Student: The target is a COG4315 family predicted lipoprotein from Cytophagales: MGKTLYGFKNDKFNKNNYTNQNAAHDAVWPIYETDQIVVPSTLDKNNFGSITLFGKKQLTYKGWPLYYFDQDGNTRGANKGISFPRAGVWPVVNKDIAAAPQ

The starting binder is a nanobody: QVQLQESGGGLVQAGGSLKLSCTASGLTFSDYSMGWFRQIARKKREFVASIEGIDGYTNYLDSVKGRFIISRDDAKNTLYLQMNSLKPEDTAVYYCAAAYEKYGGIYEAIIDYWGQGTQVTVSS

Computed backbone of the complex, before any changes:
Amino acid sequence: MGKTLYGFKNDKFNKNNYTNQNAAHDAVWPIYETDQIVVPSTLDKNNFGSITLFGKKQLTYKGWPLYYFDQDGNTRGANKGISFPRAGVWPVVNKDIAAAPQ
Amino acid sequence: QVQLQESGGGLVQAGGSLKLSCTASGLTFSDYSMGWFRQIARKKREFVASIEGIDGYTNYLDSVKGRFIISRDDAKNTLYLQMNSLKPEDTAVYYCAAAYEKYGGIYEAIIDYWGQGTQVTVSS
């Protein structure tokens, strides 16, 4: 139904450590903005939050700031980001993900 | 000011070897993942190999796996690329690249600093 959402391994609870306002840098892993309120049907609605980032609101899940991966495009179920640039850097966010570290 | 300086390029016969070096100044080398990119004439610059600063994780372009070996010596602020079994299609300008380690790897969109490049030419 929706595009795959990712977390970033170096983020902290409600803290985006990736996005830096460089257009090329930020375009690879765009933030999930809260004005795109289509709640992913596979996630628990009670675990969403948001953070303010450079004047935009980014959706979080269990404290993980949420991102898309540009190379997935608009293809449902595409998950090319699980291995780019290598496995473990951008895990897929699923319902049972552990909360982001403080 | 940050400076990355490549050396070790040159002309080599197919099947031969070269070792590239890149010396960094003006940065804390261990805070950076390092990589090599190459630009083949009239093509986009492409990723060749990377080595992460903290855990030493290496990654390679598929066409160079088993032939190229990336390494780093943090005490000397130097990145290396050992290139073996060279082919004419490896002919390119090779660039040293650095990205802040916490961006999680090496790919062109996140590179903070580039070297000036060194030419590698592989004759048939």

Where do they meet?

Tutor: On the target's helical Ala24, His25 and Val28, and loop residues including Asn10, Tyr18, Asn20, Trp29, Phe84, Pro85 and Arg86. The binder's CDR2 faces Arg86, and CDR3 covers the rest. Numbering is sequential along each chain. However plausible, these structures and binding effects are computed, not measured.

Student: Does Y100L tend to improve or spoil binding?

Tutor: It is predicted to improve it, and is kept. Neither side chain at this CDR3 position steadily touches the target, but the binder's Tyr103 now also rests against target Tyr18, suggesting an indirect effect on the loop.

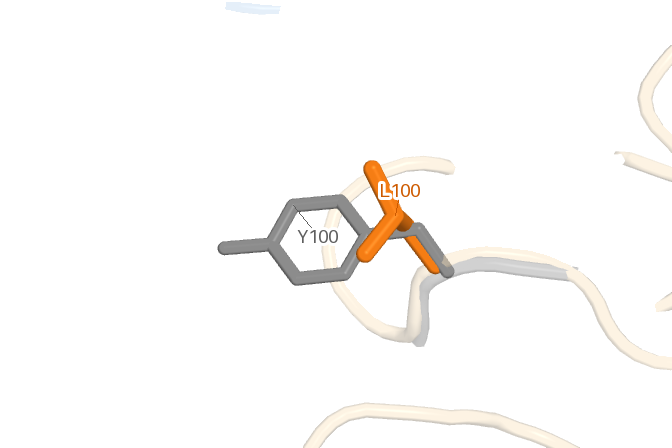
Y100L, with no target residue close enough to draw; close-ups show old side chains gray, new ones orange and target residues blue. The close-ups each come from a single predicted structure, whose polar contacts are dashed; the text goes by what most predictions agree on, which may be fewer bonds.

Student: I need something at least matching the best design so far. Does E101T with Y103N qualify?

Tutor: No, it is predicted to fall far short, with no reliable binding pose. The binder's Glu101 only grazes target Asn10, whereas Tyr103 lies against target Tyr18 and His25 and hydrogen-bonds to Asn20. Losing that ring is the likelier cause, though neither mutation is isolated.

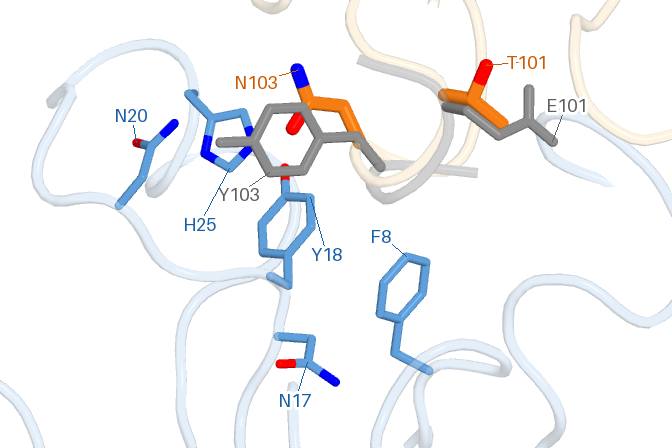
Y103N and E101T, with target Tyr18, Asn20 and His25.

Student: Imagine changing only G105D. How does affinity compare?

Tutor: Predicted affinity is far lower, and the pose becomes uncertain. The binder's Gly105 brushes target Pro85. Aspartate may crowd that spot or disfavor a backbone bend that glycine permits.

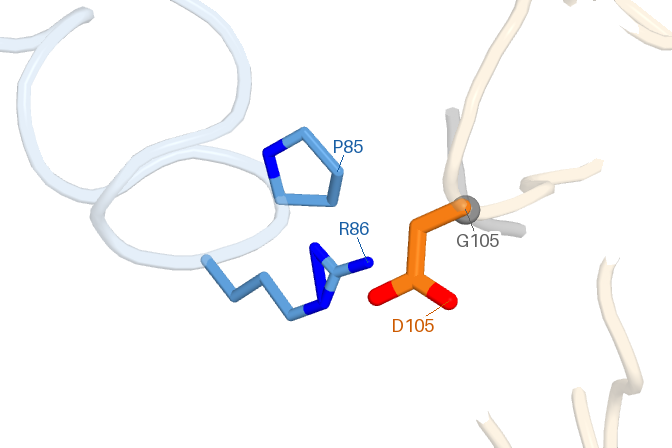
G105D, with target Pro85 and Arg86.

Student: Would Y57D, Y103S, G104S and Y107N together tighten or loosen the grip?

Tutor: Loosen it greatly, by prediction, leaving no dependable pose. The binder gives up Tyr103, Tyr57 against target Arg86, and Tyr107, which hydrogen-bonds to target Tyr18 and Trp29 while nestling against Val28, Phe84 and Pro85. Small polar residues probably cannot cover those surfaces.

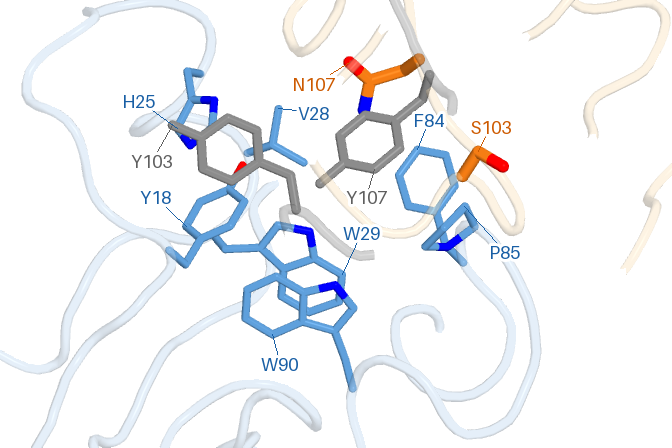
Y107N and Y103S laid onto the earlier pose, with target Tyr18, Trp29 and Phe84.

Student: Is I111V likely to be harmful?

Tutor: No, it is predicted to be neutral, and is not kept. Neither side chain at this CDR3 position makes lasting target contact.

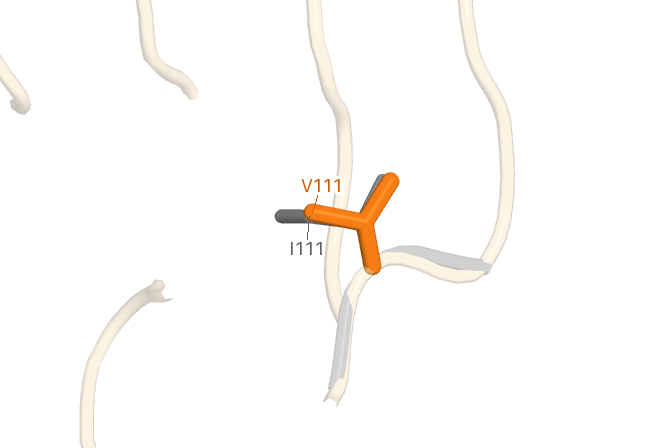
I111V, with no target residue close enough to draw.

Student: Is Y57W with Y103H an upgrade?

Tutor: No, it is a large predicted downgrade, without a trustworthy pose. Both positions stay aromatic, so ring size or polarity may matter beside target Arg86, Tyr18 and His25.

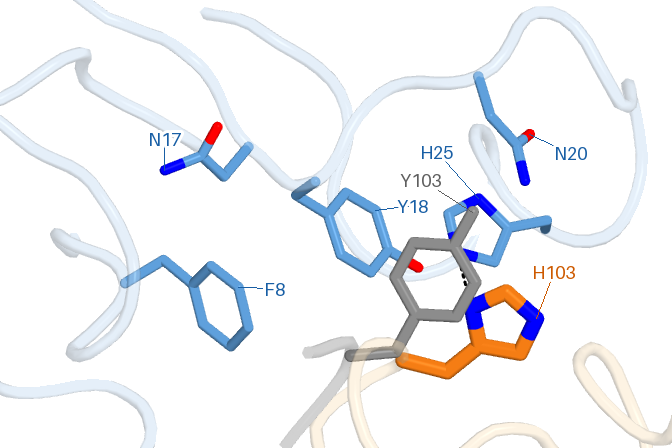
Y103H, with target Tyr18, Asn20 and His25.

Student: Do E52G, Y57Q, G104D and I110V together help or hurt?

Tutor: They are predicted to hurt badly, and the pose is unresolved. The binder loses Glu52's salt bridge and Tyr57's ring at target Arg86. The mutant also adds charge near target Pro85 and trims the side chain meeting Tyr18 and His25. Any of these could contribute.

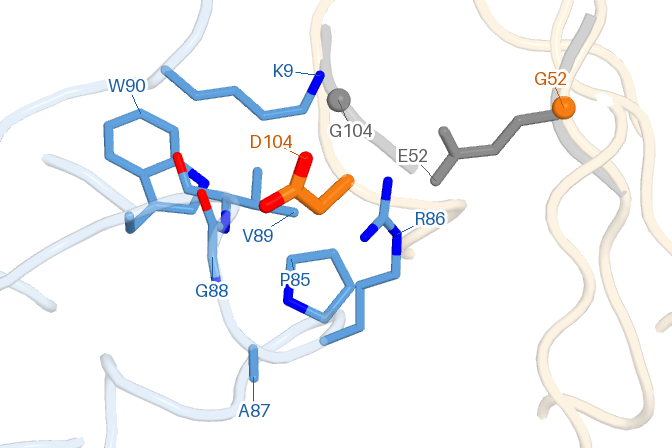
G104D and E52G laid onto the earlier pose, with target Pro85, Arg86 and Val89.

Student: Does a mutant with D55T, Y103M, G104T and A109I clear the bar?

Tutor: No, it is predicted to miss widely, with no convincing pose. The binder's Asp55, Gly104 and Ala109 touch the target only lightly here. Losing Tyr103's ring, or adding bulk at those last two positions, could explain it.

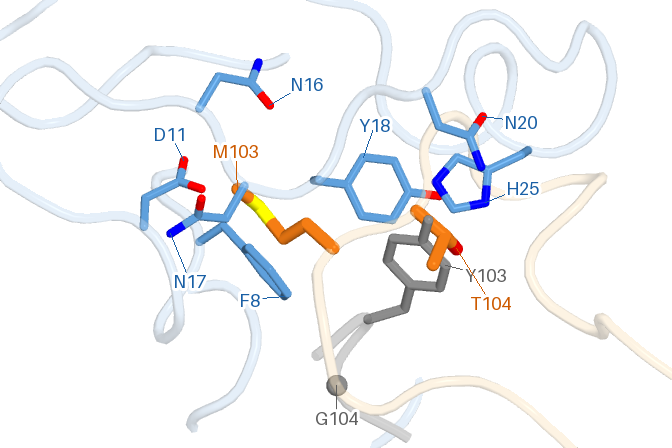
Y103M and G104T laid onto the earlier pose, with target Phe8, Tyr18 and His25.

Student: Suppose the only differences are Y57F and Y107Q. What happens to affinity?

Tutor: Computed affinity drops sharply. The binder's Phe57 still lies against target Arg86. Gln107 retains target Trp29 and Phe84 but loses Tyr18, Val28 and Pro85. Elsewhere, the binder's Tyr103 lets go of target Asn20, and Ile110 of target Tyr18. That points toward position 107, without isolating it.

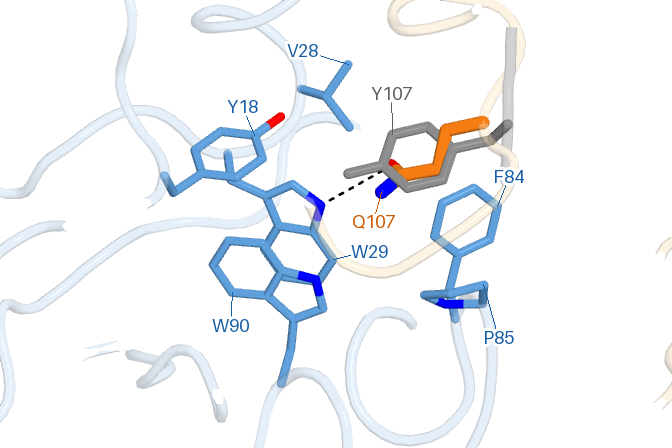
Y107Q, with target Tyr18, Val28, Trp29, Phe84 and Pro85.

Student: Would Y57G, N59Q, Y103H and Y107W strengthen or weaken the hold?

Tutor: Weaken it greatly, the predictions say, and no pose is credible. The binder's contacting tyrosines all change, as does Asn59 near target Pro85. Tryptophan lacks Tyr107's hydroxyl and may be too bulky, but blame cannot be apportioned.

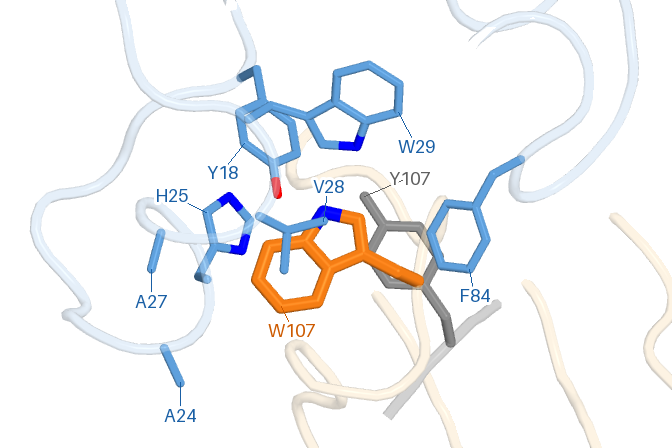
Y107W laid onto the earlier pose, with target Tyr18, Val28, Trp29 and Phe84.

Student: Are D31S, E52D, I54T and I111V together likely to harm binding?

Tutor: No, they are predicted to help, and all carry forward. The binder's shorter Asp52 preserves the salt bridge to target Arg86; the other mutated positions make no steady contact. The binder's Tyr103 loses its bond to target Asn20, and Ile110 leaves target Tyr18, so contacts don't explain the gain.

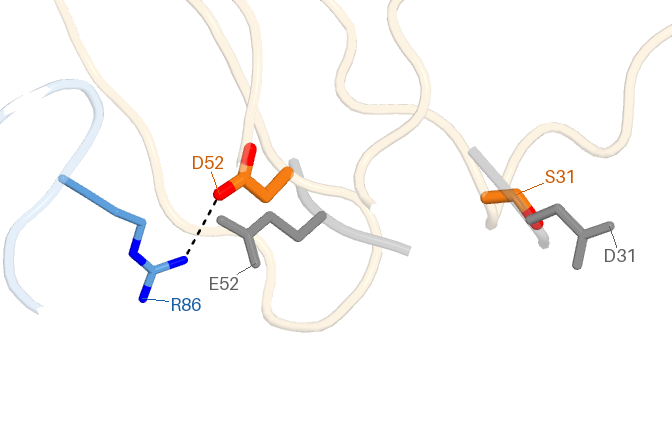
E52D and D31S, with target Arg86.

Student: Is Y57D alone an upgrade on the best design so far?

Tutor: No, it is a predicted downgrade. Another acid might seem suited to target Arg86, but the binder's Asp57 makes no lasting contact, and its Asp55 loses a salt bridge to that arginine. The ring may hold Arg86 in place for the acids.

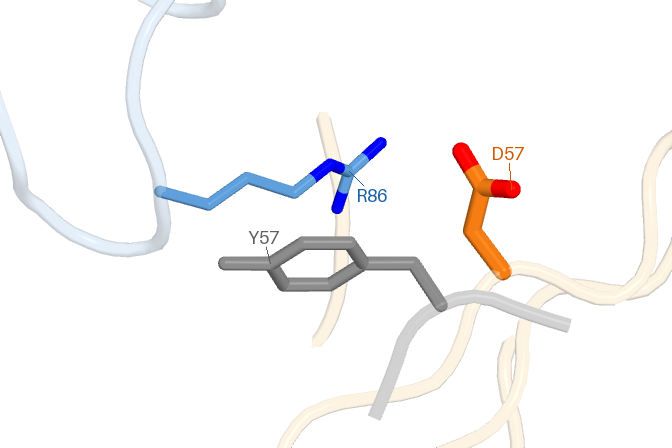
Y57D, with target Arg86.

Student: Does A109G tend to improve or spoil binding?

Tutor: It is predicted to spoil it badly. The binder's Ala109 rests on target Ala24; glycine instead forms a backbone-to-backbone hydrogen bond with His25. The binder's Ile110 gains target Val28, but Tyr107 loses its bond to target Tyr18. Added flexibility may let CDR3 shift.

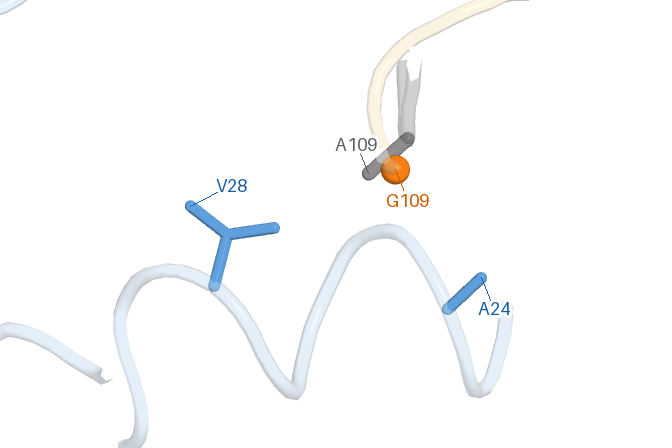
A109G, with target Ala24 and Val28.

Student: Does combining D55P, Y57R, E101D and Y103W at least match the best design so far?

Tutor: No, it is predicted to be far weaker, with its placement uncertain. The mutant removes an acid from target Arg86 and puts a like charge nearby, which is probably unfavorable. The binder's Trp103 may also fit poorly against target Tyr18 and His25.

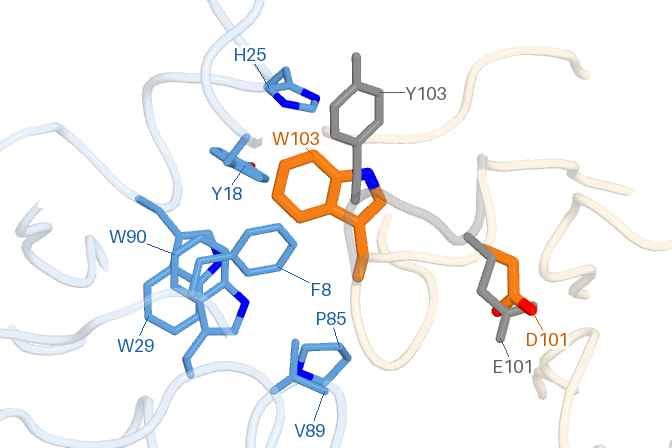
Y103W and E101D laid onto the earlier pose, with target Phe8, Tyr18 and His25.

Student: Picture Y107G with I110T. How does affinity compare?

Tutor: Modelled affinity is much lower. The binder's Thr110 still meets target His25, but Gly107 merely skims target Phe84. Losing the tyrosine's hydrogen bonds and hydrophobic contacts is the likely cause.

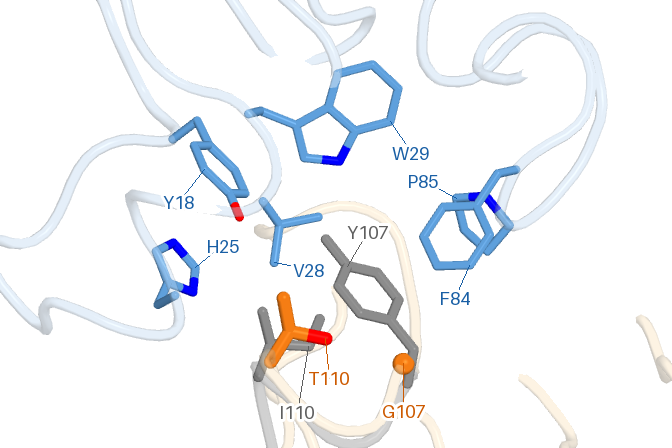
Y107G and I110T, with target Tyr18, His25, Trp29 and Phe84.

Student: Would S33N, G53A, A109G and I110V tighten or loosen the grip?

Tutor: They are predicted to loosen it. The binder's Gly109 again trades target Ala24 for a backbone bond to His25, which Val110 hardly reaches. Binder positions 33 and 53 make no steady contact. The contacts don't explain why this setback is milder than A109G alone.

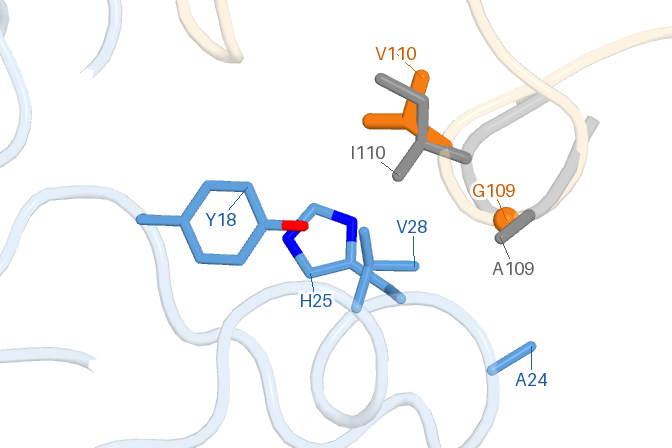
A109G and I110V, with target Ala24, His25 and Val28.

Student: Is a mutant with Y57G, E101L, A109Q and I110L likely to suffer?

Tutor: Yes, severely by prediction, with no reliable pose. It strips the ring from target Arg86 while altering side chains beside target Asn10, Ala24 and His25, so no single mutation can be blamed.

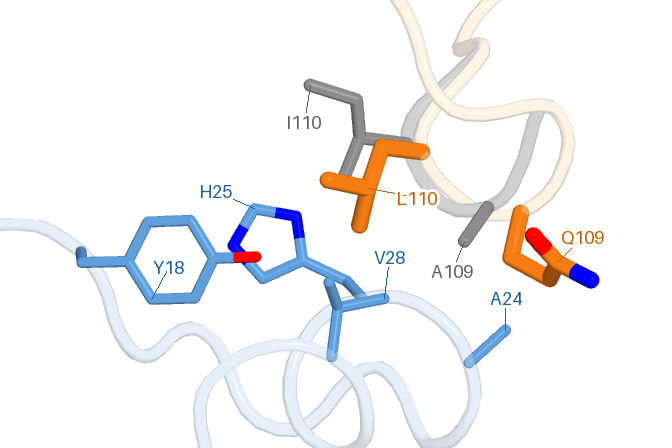
I110L and A109Q laid onto the earlier pose, with target Ala24, His25 and Val28.

Student: Is A109Q with D112E an upgrade?

Tutor: Yes, a predicted upgrade, and both are kept. The binder's Gln109 keeps target Ala24 and also reaches Val28, while position 112 has no steady contact before or after. Fuller coverage of the helix may be responsible, though the mutations come as a pair.

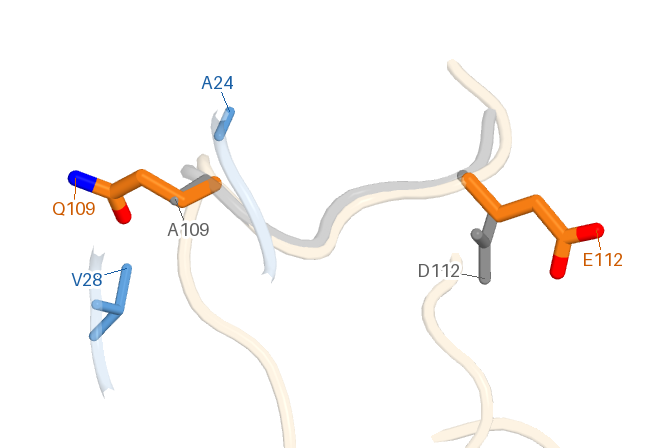
A109Q and D112E, with target Ala24 and Val28.

Student: Do Y57L and Y103L together improve or spoil binding?

Tutor: They are predicted to spoil it greatly, leaving the pose in doubt. Leucine is hydrophobic but offers no flat face to target Arg86, Tyr18 or His25, so greasiness alone seems insufficient.

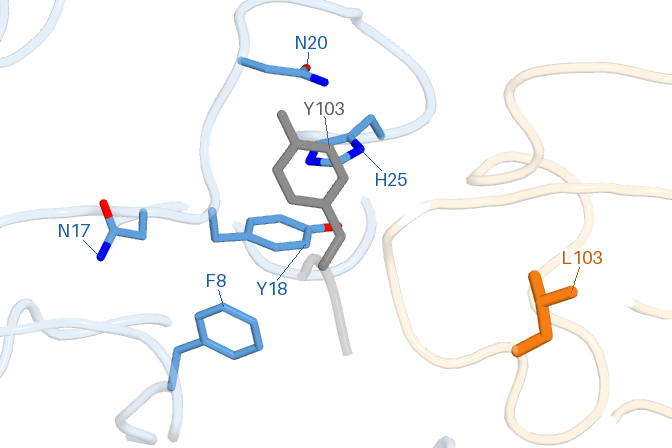
Y103L laid onto the earlier pose, with target Tyr18, Asn20 and His25.

Student: Which design comes out best overall?

Tutor: The one carrying D31S, E52D, I54T, Y100L, A109Q, I111V and D112E, predicted to bind far better than the start: QVQLQESGGGLVQAGGSLKLSCTASGLTFSSYSMGWFRQIARKKREFVASIDGTDGYTNYLDSVKGRFIISRDDAKNTLYLQMNSLKPEDTAVYYCAAALEKYGGIYEQIVEYWGQGTQVTVSS

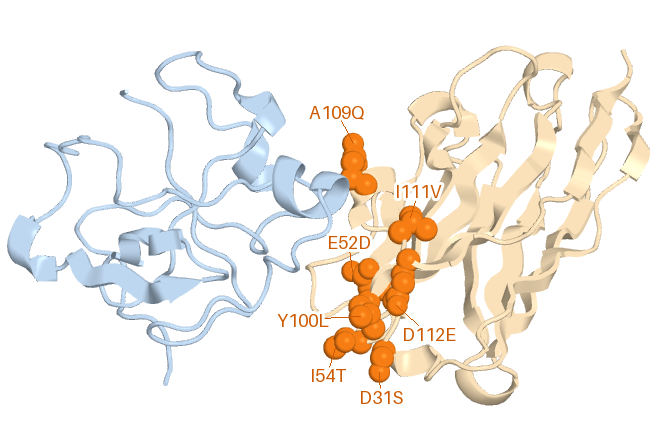
The final complex, target pale blue and binder pale orange, with side chains that differ from the start as orange spheres.

Student: So what does this target want?

Tutor: The predictions favor surrounding target Arg86 with binder acids at 52 and 55 and a ring at 57. In CDR3 they favor Tyr107, bonding to target Tyr18 and Trp29 amid Val28, Phe84 and Pro85, and Tyr103 against target Tyr18 and His25. Every mutant replacing either tyrosine fares far worse, though always with other mutations present.

Along the target helix, they favor the binder's Gln109 over Ala24 and Val28, and Ile110 against His25. The binder's Asn59 bonds to the backbone of target Pro85, and Lys102 makes a backbone hydrogen bond with target Asn10.

They disfavor binder aspartate at 57 or 105, glycine at 109 and, less certainly, any side chain at 104.